Side-chain replacements in a nanobody designed against a DUF1579 domain-containing protein

The target is a DUF1579 domain-containing protein from Weeksellaceae, or possibly one domain of it: MEGNWSASTKSMEFKGKMKDPARPGKDCDVREVFTFVDDNTQKLEMYGPDSKTGKEFKMMEIKFTRKK

The starting nanobody, numbered sequentially rather than by an antibody scheme, is: EVQLVESGGGLVQAGDSLRLSCTASGRTDYIVLMAWFRQAPGKEREFVSVILWRHGITDYADSVRGRFSISADSAKNTVYLQMNSLKPEDTAVYYCAVLEFGYMTVDIDNVPWDHWGQGTQVTVSS

All structures and all effects of sequence changes described here come from computational prediction, not measurement.

Trial 1. With V32→L in CDR1, the nanobody is predicted to bind worse than the starting design. Leucine keeps valine's contacts with target M46 and M60 and adds L44, but binder Y30, L33 and L52 lose target P21, I62 and F64, respectively. The extra bulk may displace these neighbours. The starting design remains the current lead.

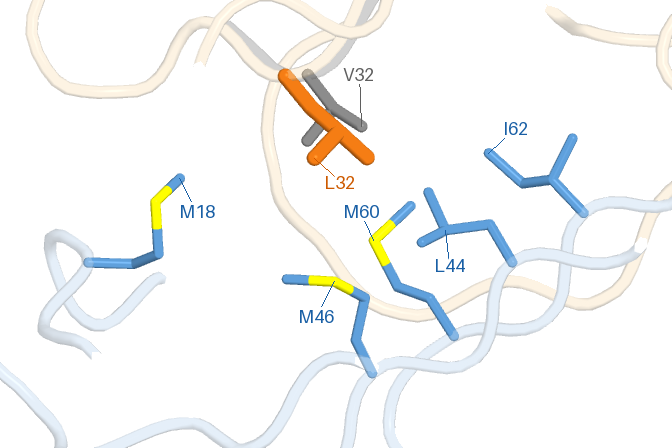
Binder V32→L beside target L44, M46 and M60, with the old side chain gray, the new one orange and target residues blue. Throughout, dashed lines are the polar contacts of just the one model drawn; a bond that most other predictions lack is treated as absent in the text.

Trial 2. The pair V32→A/D107→Q is expected to hurt binding. In the current lead, binder V32 rests on target M46 and M60, and binder D107 in CDR3 hydrogen-bonds to target T65. Alanine may be too small to cover the methionines, but the variant has no reliable modelled complex, and either replacement could be responsible.

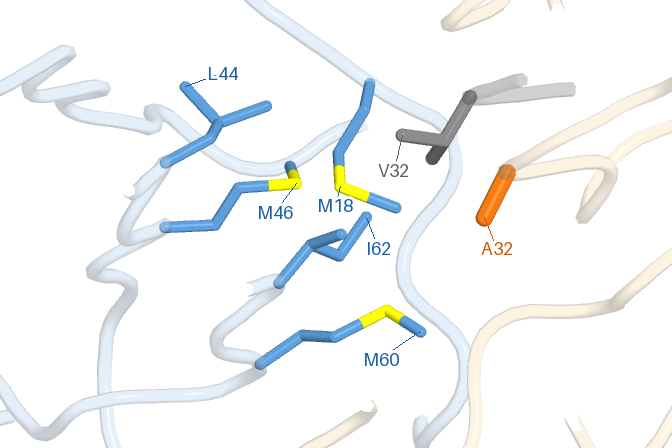
Binder V32→A with target L44, M46 and M60.

Trial 3. Y103→P/M104→F in CDR3 gives a design predicted to bind worse. Binder Y103 lies against target F57 and M59, while binder M104 touches target M60 and forms backbone hydrogen bonds with M59 and E61. Proline could distort this strand-like pairing, although the variant's placement is too uncertain to tell.

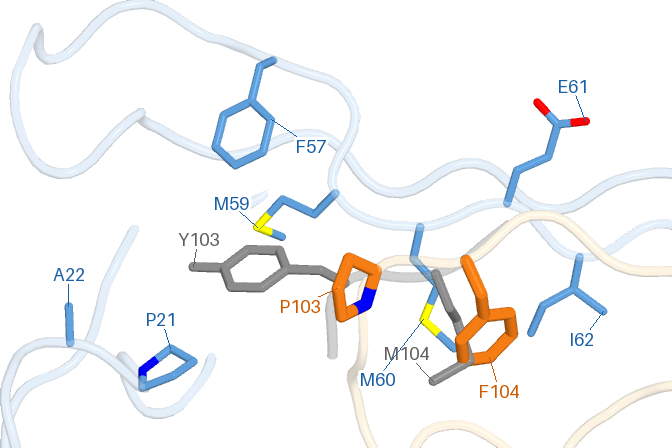
Binder Y103→P/M104→F with target F57, M59, M60 and E61.

Trial 4. G102→L/Y103→L is expected to hurt binding severely. Binder G102 only grazes target M59 and M60, next to the tyrosine that covers target F57 and M59. No dependable arrangement emerges for the variant. The loop may need glycine's small size or backbone freedom, but the paired change leaves this open.

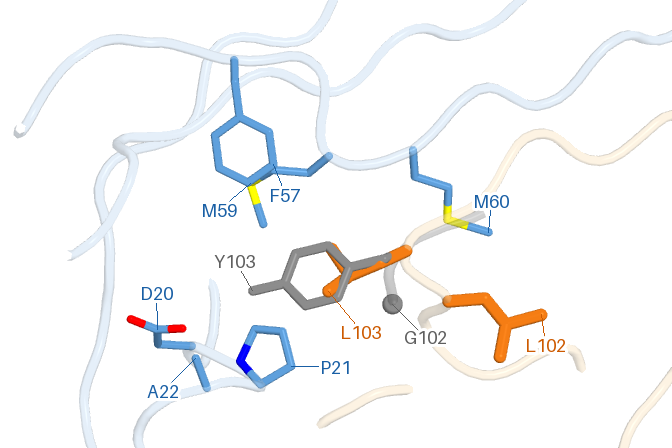
Binder G102→L/Y103→L with target F57, M59 and M60.

Trial 5. After L99→I/Y103→R in CDR3, the nanobody is predicted to bind worse. Isoleucine keeps leucine's contact with target I62 but loses M60, and arginine gives up target F57 and scarcely reaches M59. Binder V32 and F101 also lose target M60. Despite gains elsewhere, poorer coverage of this nonpolar patch is a plausible cause.

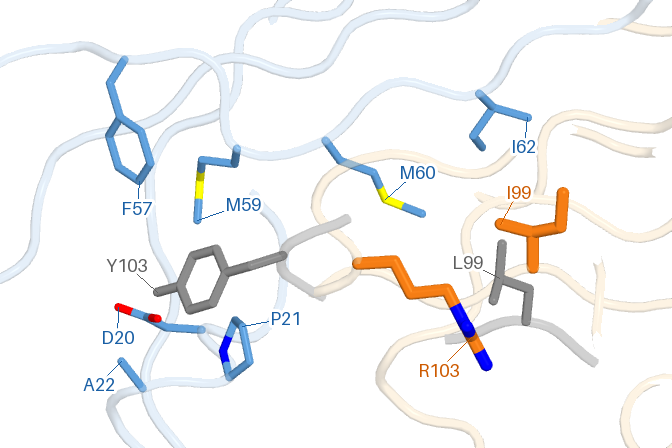
Binder L99→I/Y103→R with target F57, M59, M60 and I62.

Trial 6. The replacement H55→F in CDR2 is expected to help binding. Histidine touches target M1, F14 and E32 and hydrogen-bonds to E32. Phenylalanine forgoes that bond and M1, but spreads across target M12, E13, F14, E32, V33, F34 and L44. Burying a nonpolar ring against these strands appears to outweigh the losses, which include a salt bridge between binder D62 and target R66. This design becomes the current lead.

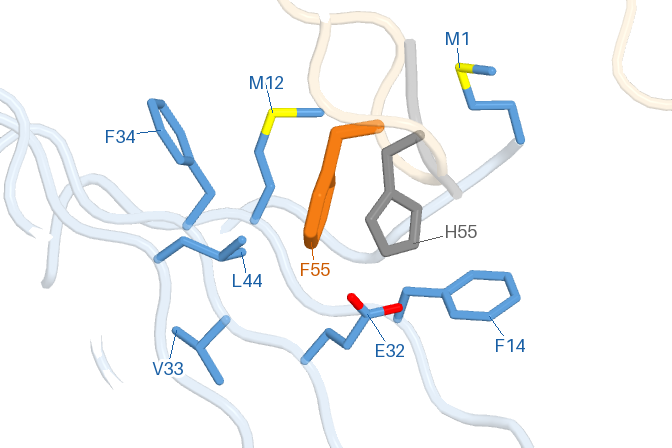
Binder H55→F with target M12, F14, E32, F34 and L44.

Trial 7. With L99→F/Y103→A, the design is predicted to bind worse than the current lead. Phenylalanine meets target M60 and I62, as leucine does. The tyrosine, however, now spans target P21, A22, F57 and M59, whereas alanine merely brushes M59. That lost surface may explain the result, though the larger residue at binder position 99 could contribute.

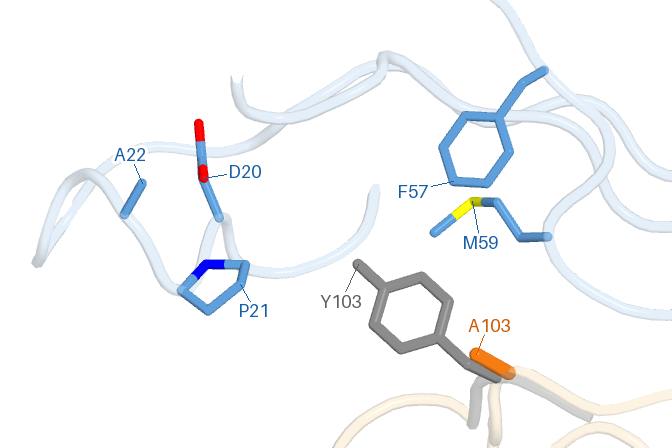
Binder Y103→A with target P21, A22, F57 and M59.

Trial 8. L52→F in CDR2 is expected to hurt binding. Both side chains contact target F34, L44 and F64, so the ring finds no new partner. Elsewhere, binder L33 gains target F64 and binder F55 loses target V33. These small shifts do not clearly explain the outcome.

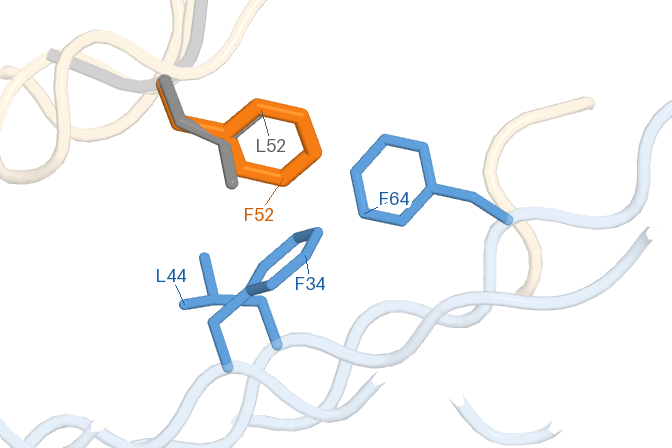
Binder L52→F with target F34, L44 and F64.

Trial 9. The Y103→D/V106→D variant is predicted to bind worse. Binder position 106 in CDR3 keeps its backbone hydrogen bonds to target E61 and K63, but aspartate at 103 loses nearly all of the tyrosine's packing. Binder F101 also parts from target P21 and M60, and binder D109 loses its salt bridge to target K67. Placing carboxylates near nonpolar residues and target E61 may add to the cost.

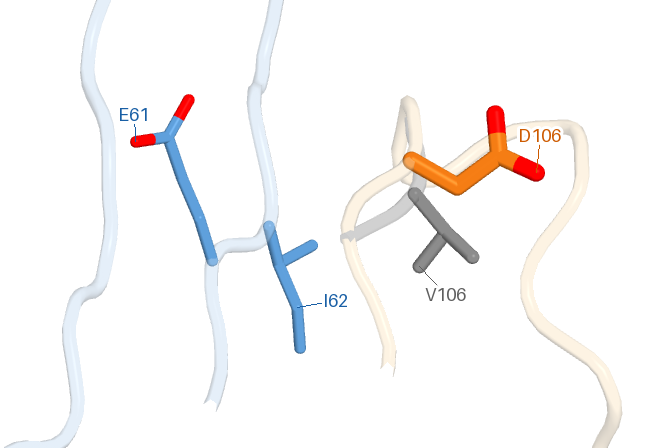
Binder V106→D with target E61 and I62.

Trial 10. Y30→F/V106→L is expected to hurt binding greatly. Binder Y30 in CDR1 leans on target K19, and binder V106 pairs with the target backbone at E61 and K63. Both replacements are chemically conservative, yet the variant cannot be placed with confidence, and the contacts offer no explanation.

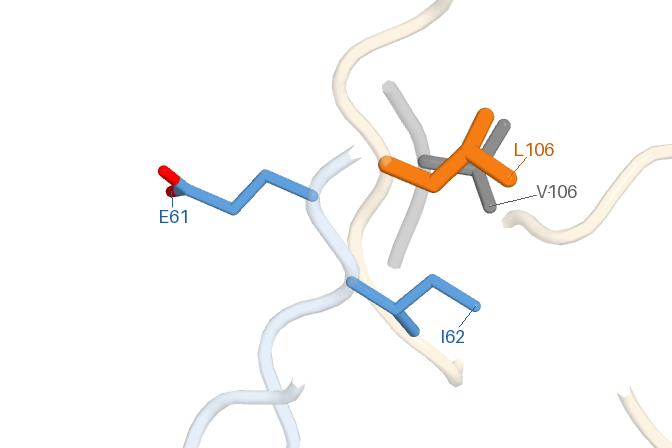
Binder V106→L with target E61 and I62.

Trial 11. With R54→K/L99→H, the nanobody is predicted to bind far worse. Binder R54 in CDR2 lies on target F14, forms a salt bridge with E32 and hydrogen-bonds to the K17 backbone. Binder L99 covers target M60 and I62. Lysine keeps the charge but lacks arginine's flat array of hydrogen-bond donors, and histidine brings polarity to a nonpolar site. Either could matter, but the new complex is too uncertain to interpret.

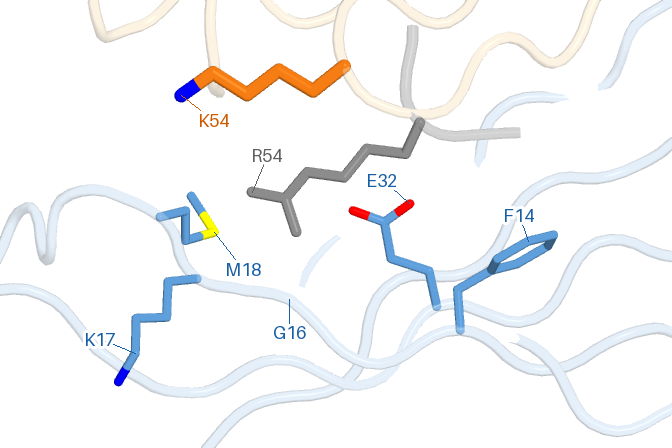
Binder R54→K with target F14, K17 and E32.

Trial 12. Y30→N/F101→P gives a design predicted to bind better. Asparagine retains the tyrosine's contact with target K19, adds M18 and hydrogen-bonds to the K19 backbone. Proline in CDR3 keeps target M18 and M46 while trading P21, M59 and M60 for K19. New salt bridges join binder R27 to target D27 and binder E100 to target K19, although the one from binder D109 to target K67 disappears. A closer polar fit around target K19 may underlie the gain, which cannot be assigned to either replacement alone. Both are carried forward.

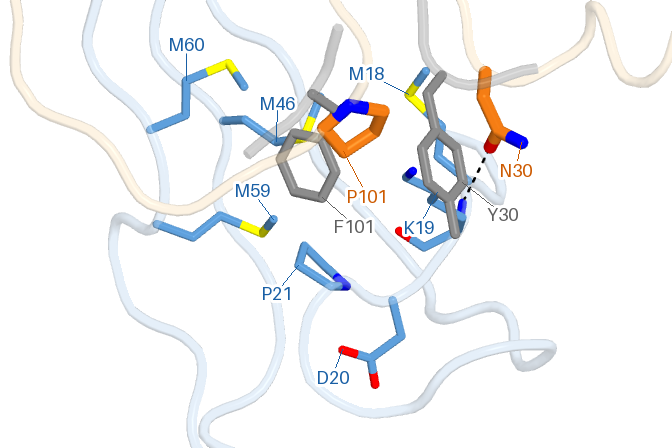
Binder Y30→N/F101→P with target M18, K19, P21 and M46.

Trial 13. V106→G is expected to leave binding about the same. Glycine preserves valine's backbone hydrogen bonds to target E61 and K63, which suggests that this position works mainly through its main chain. The current lead keeps valine.

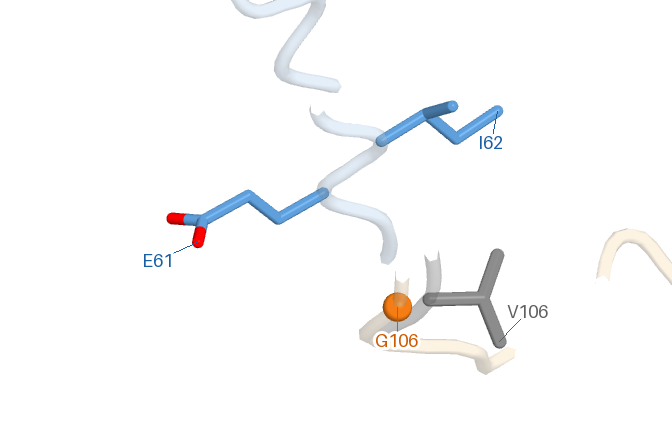
Binder V106→G with target E61 and I62.

Trial 14. After F55→H/M104→H, the design is predicted to bind far worse. Histidine at binder position 55 retains target F14, V33 and F34 but loses M12, E13, E32 and L44, and binder N30 detaches from target K19. Binder H104 keeps the methionine's backbone bonds and its contact with target M60. The shrunken CDR2 contact agrees with trial 6, though a polar ring at 104 may also be costly.

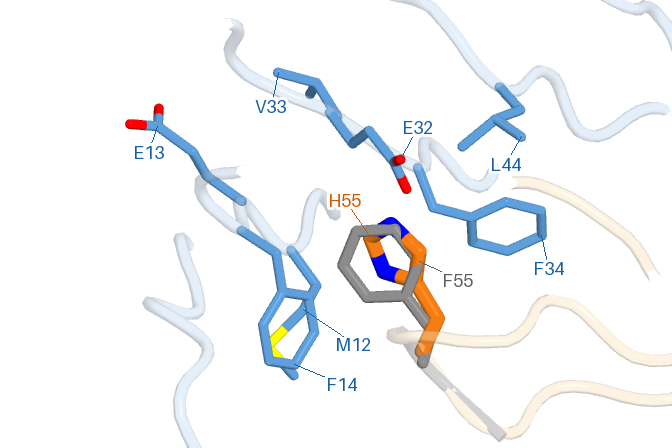
Binder F55→H with target M12, F14, E32, F34 and L44.

Trial 15. The pair P101→Y/D107→Q is expected to hurt binding severely. Tyrosine keeps target M18 and M46 but exchanges K19 for P21, and the salt bridges made by binder R27 and E100 both vanish. Glutamine settles against target K63, which aspartate hardly reaches. Proline may hold the loop in a shape that supports those bridges, although its effect is not isolated here.

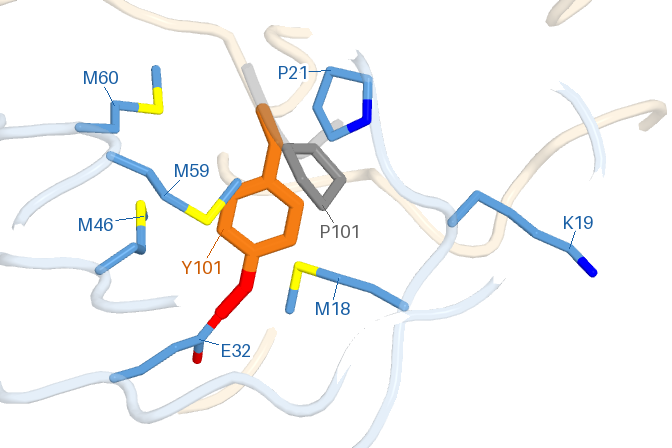
Binder P101→Y with target M18, K19, P21 and M46.

Trial 16. The R54→I/G102→V variant is predicted to bind far worse. Isoleucine cannot reproduce the arginine's salt bridge to target E32, and valine adds a branched side chain where glycine skims target P21, M59 and M60. There is no trustworthy structure for the variant, but the outcome echoes trials 4 and 11, each of which alters one of these positions.

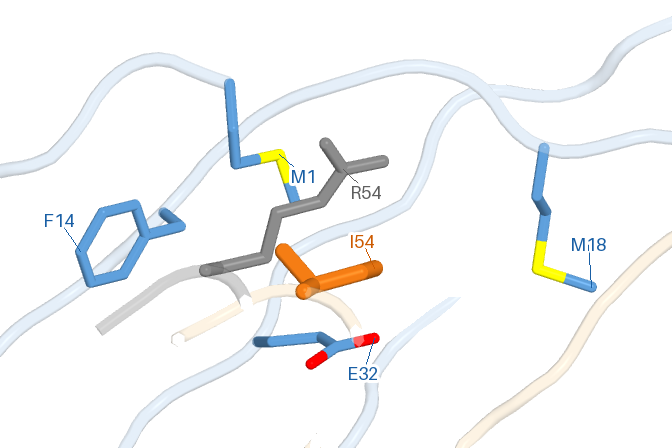
Binder R54→I with target F14, M18 and E32.

Trial 17. Y103→I/M104→F is expected to help binding. Isoleucine touches only target P21, giving up the tyrosine's contacts with F57 and M59 and its hydrogen bond to the A22 backbone. Phenylalanine maintains the backbone pairing with target M59 and E61 and extends its packing from M60 to I62. That reach may offset the lost tyrosine contacts, but M104→F also occurs in the unfavorable trial 3, so its partner or background appears to matter. Both replacements enter the current lead.

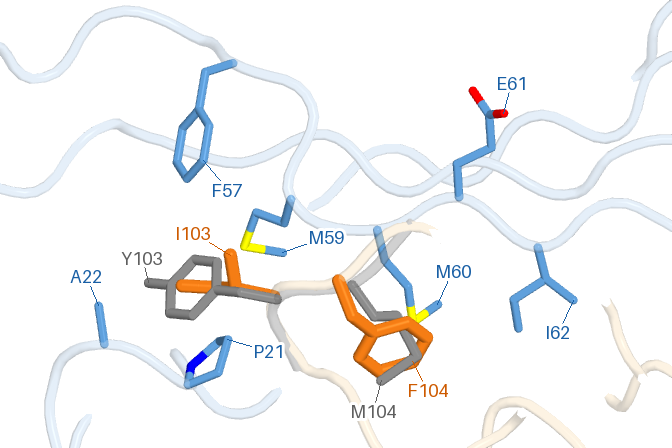
Binder Y103→I/M104→F with target P21, M59, M60 and I62.

Trial 18. With V32→F, the nanobody is predicted to bind far worse. Valine now contacts only target M18, whereas phenylalanine also reaches E32, L44, M46 and M60. However, binder R27 loses its salt bridge to target D27, and binder L52 loses target F34. As in trial 1, a larger side chain seems to gain contacts at the expense of the surrounding fit.

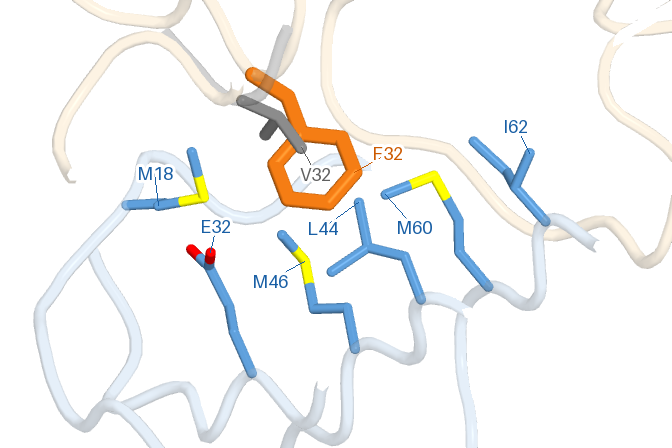
Binder V32→F with target M18, E32, L44, M46 and M60.

The best design overall is that of trial 17, which carries Y30→N/H55→F/F101→P/Y103→I/M104→F. Its interface is modelled with confidence, and it is predicted to bind far better than the starting nanobody.

Its sequence is: EVQLVESGGGLVQAGDSLRLSCTASGRTDNIVLMAWFRQAPGKEREFVSVILWRFGITDYADSVRGRFSISADSAKNTVYLQMNSLKPEDTAVYYCAVLEPGIFTVDIDNVPWDHWGQGTQVTVSS

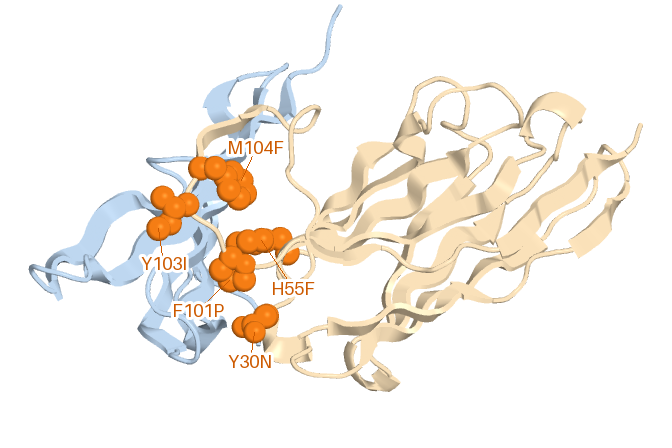
The whole final complex, with the target pale blue, the binder pale orange and the side chains that differ from the start as orange spheres.

Against this target, the predictions favor a binder whose CDR3 pairs with a target strand, using the backbone at positions 104, 106 and 108 to bond to target M59, E61 and K63. The side chain at binder position 106 appears dispensable, while isoleucine at 103 and phenylalanine at 104 are favored together, covering target P21, M60 and I62. In CDR2, the clearest preference is for a nonpolar aromatic ring at 55, over the target patch around M12, F34 and L44. Leucine is favored at binder position 52, and arginine at 54 seems worth keeping for its salt bridge to target E32. Binder N30 and P101 are favored as a pair near target M18 and K19, accompanied by salt bridges from binder R27 and E100.

The predictions disfavor extra bulk at binder positions 32 and 52, even where it adds contacts. On the weaker evidence of paired replacements, they also argue against changing binder R54, L99 or G102, and against proline, alanine or a charged residue at 103.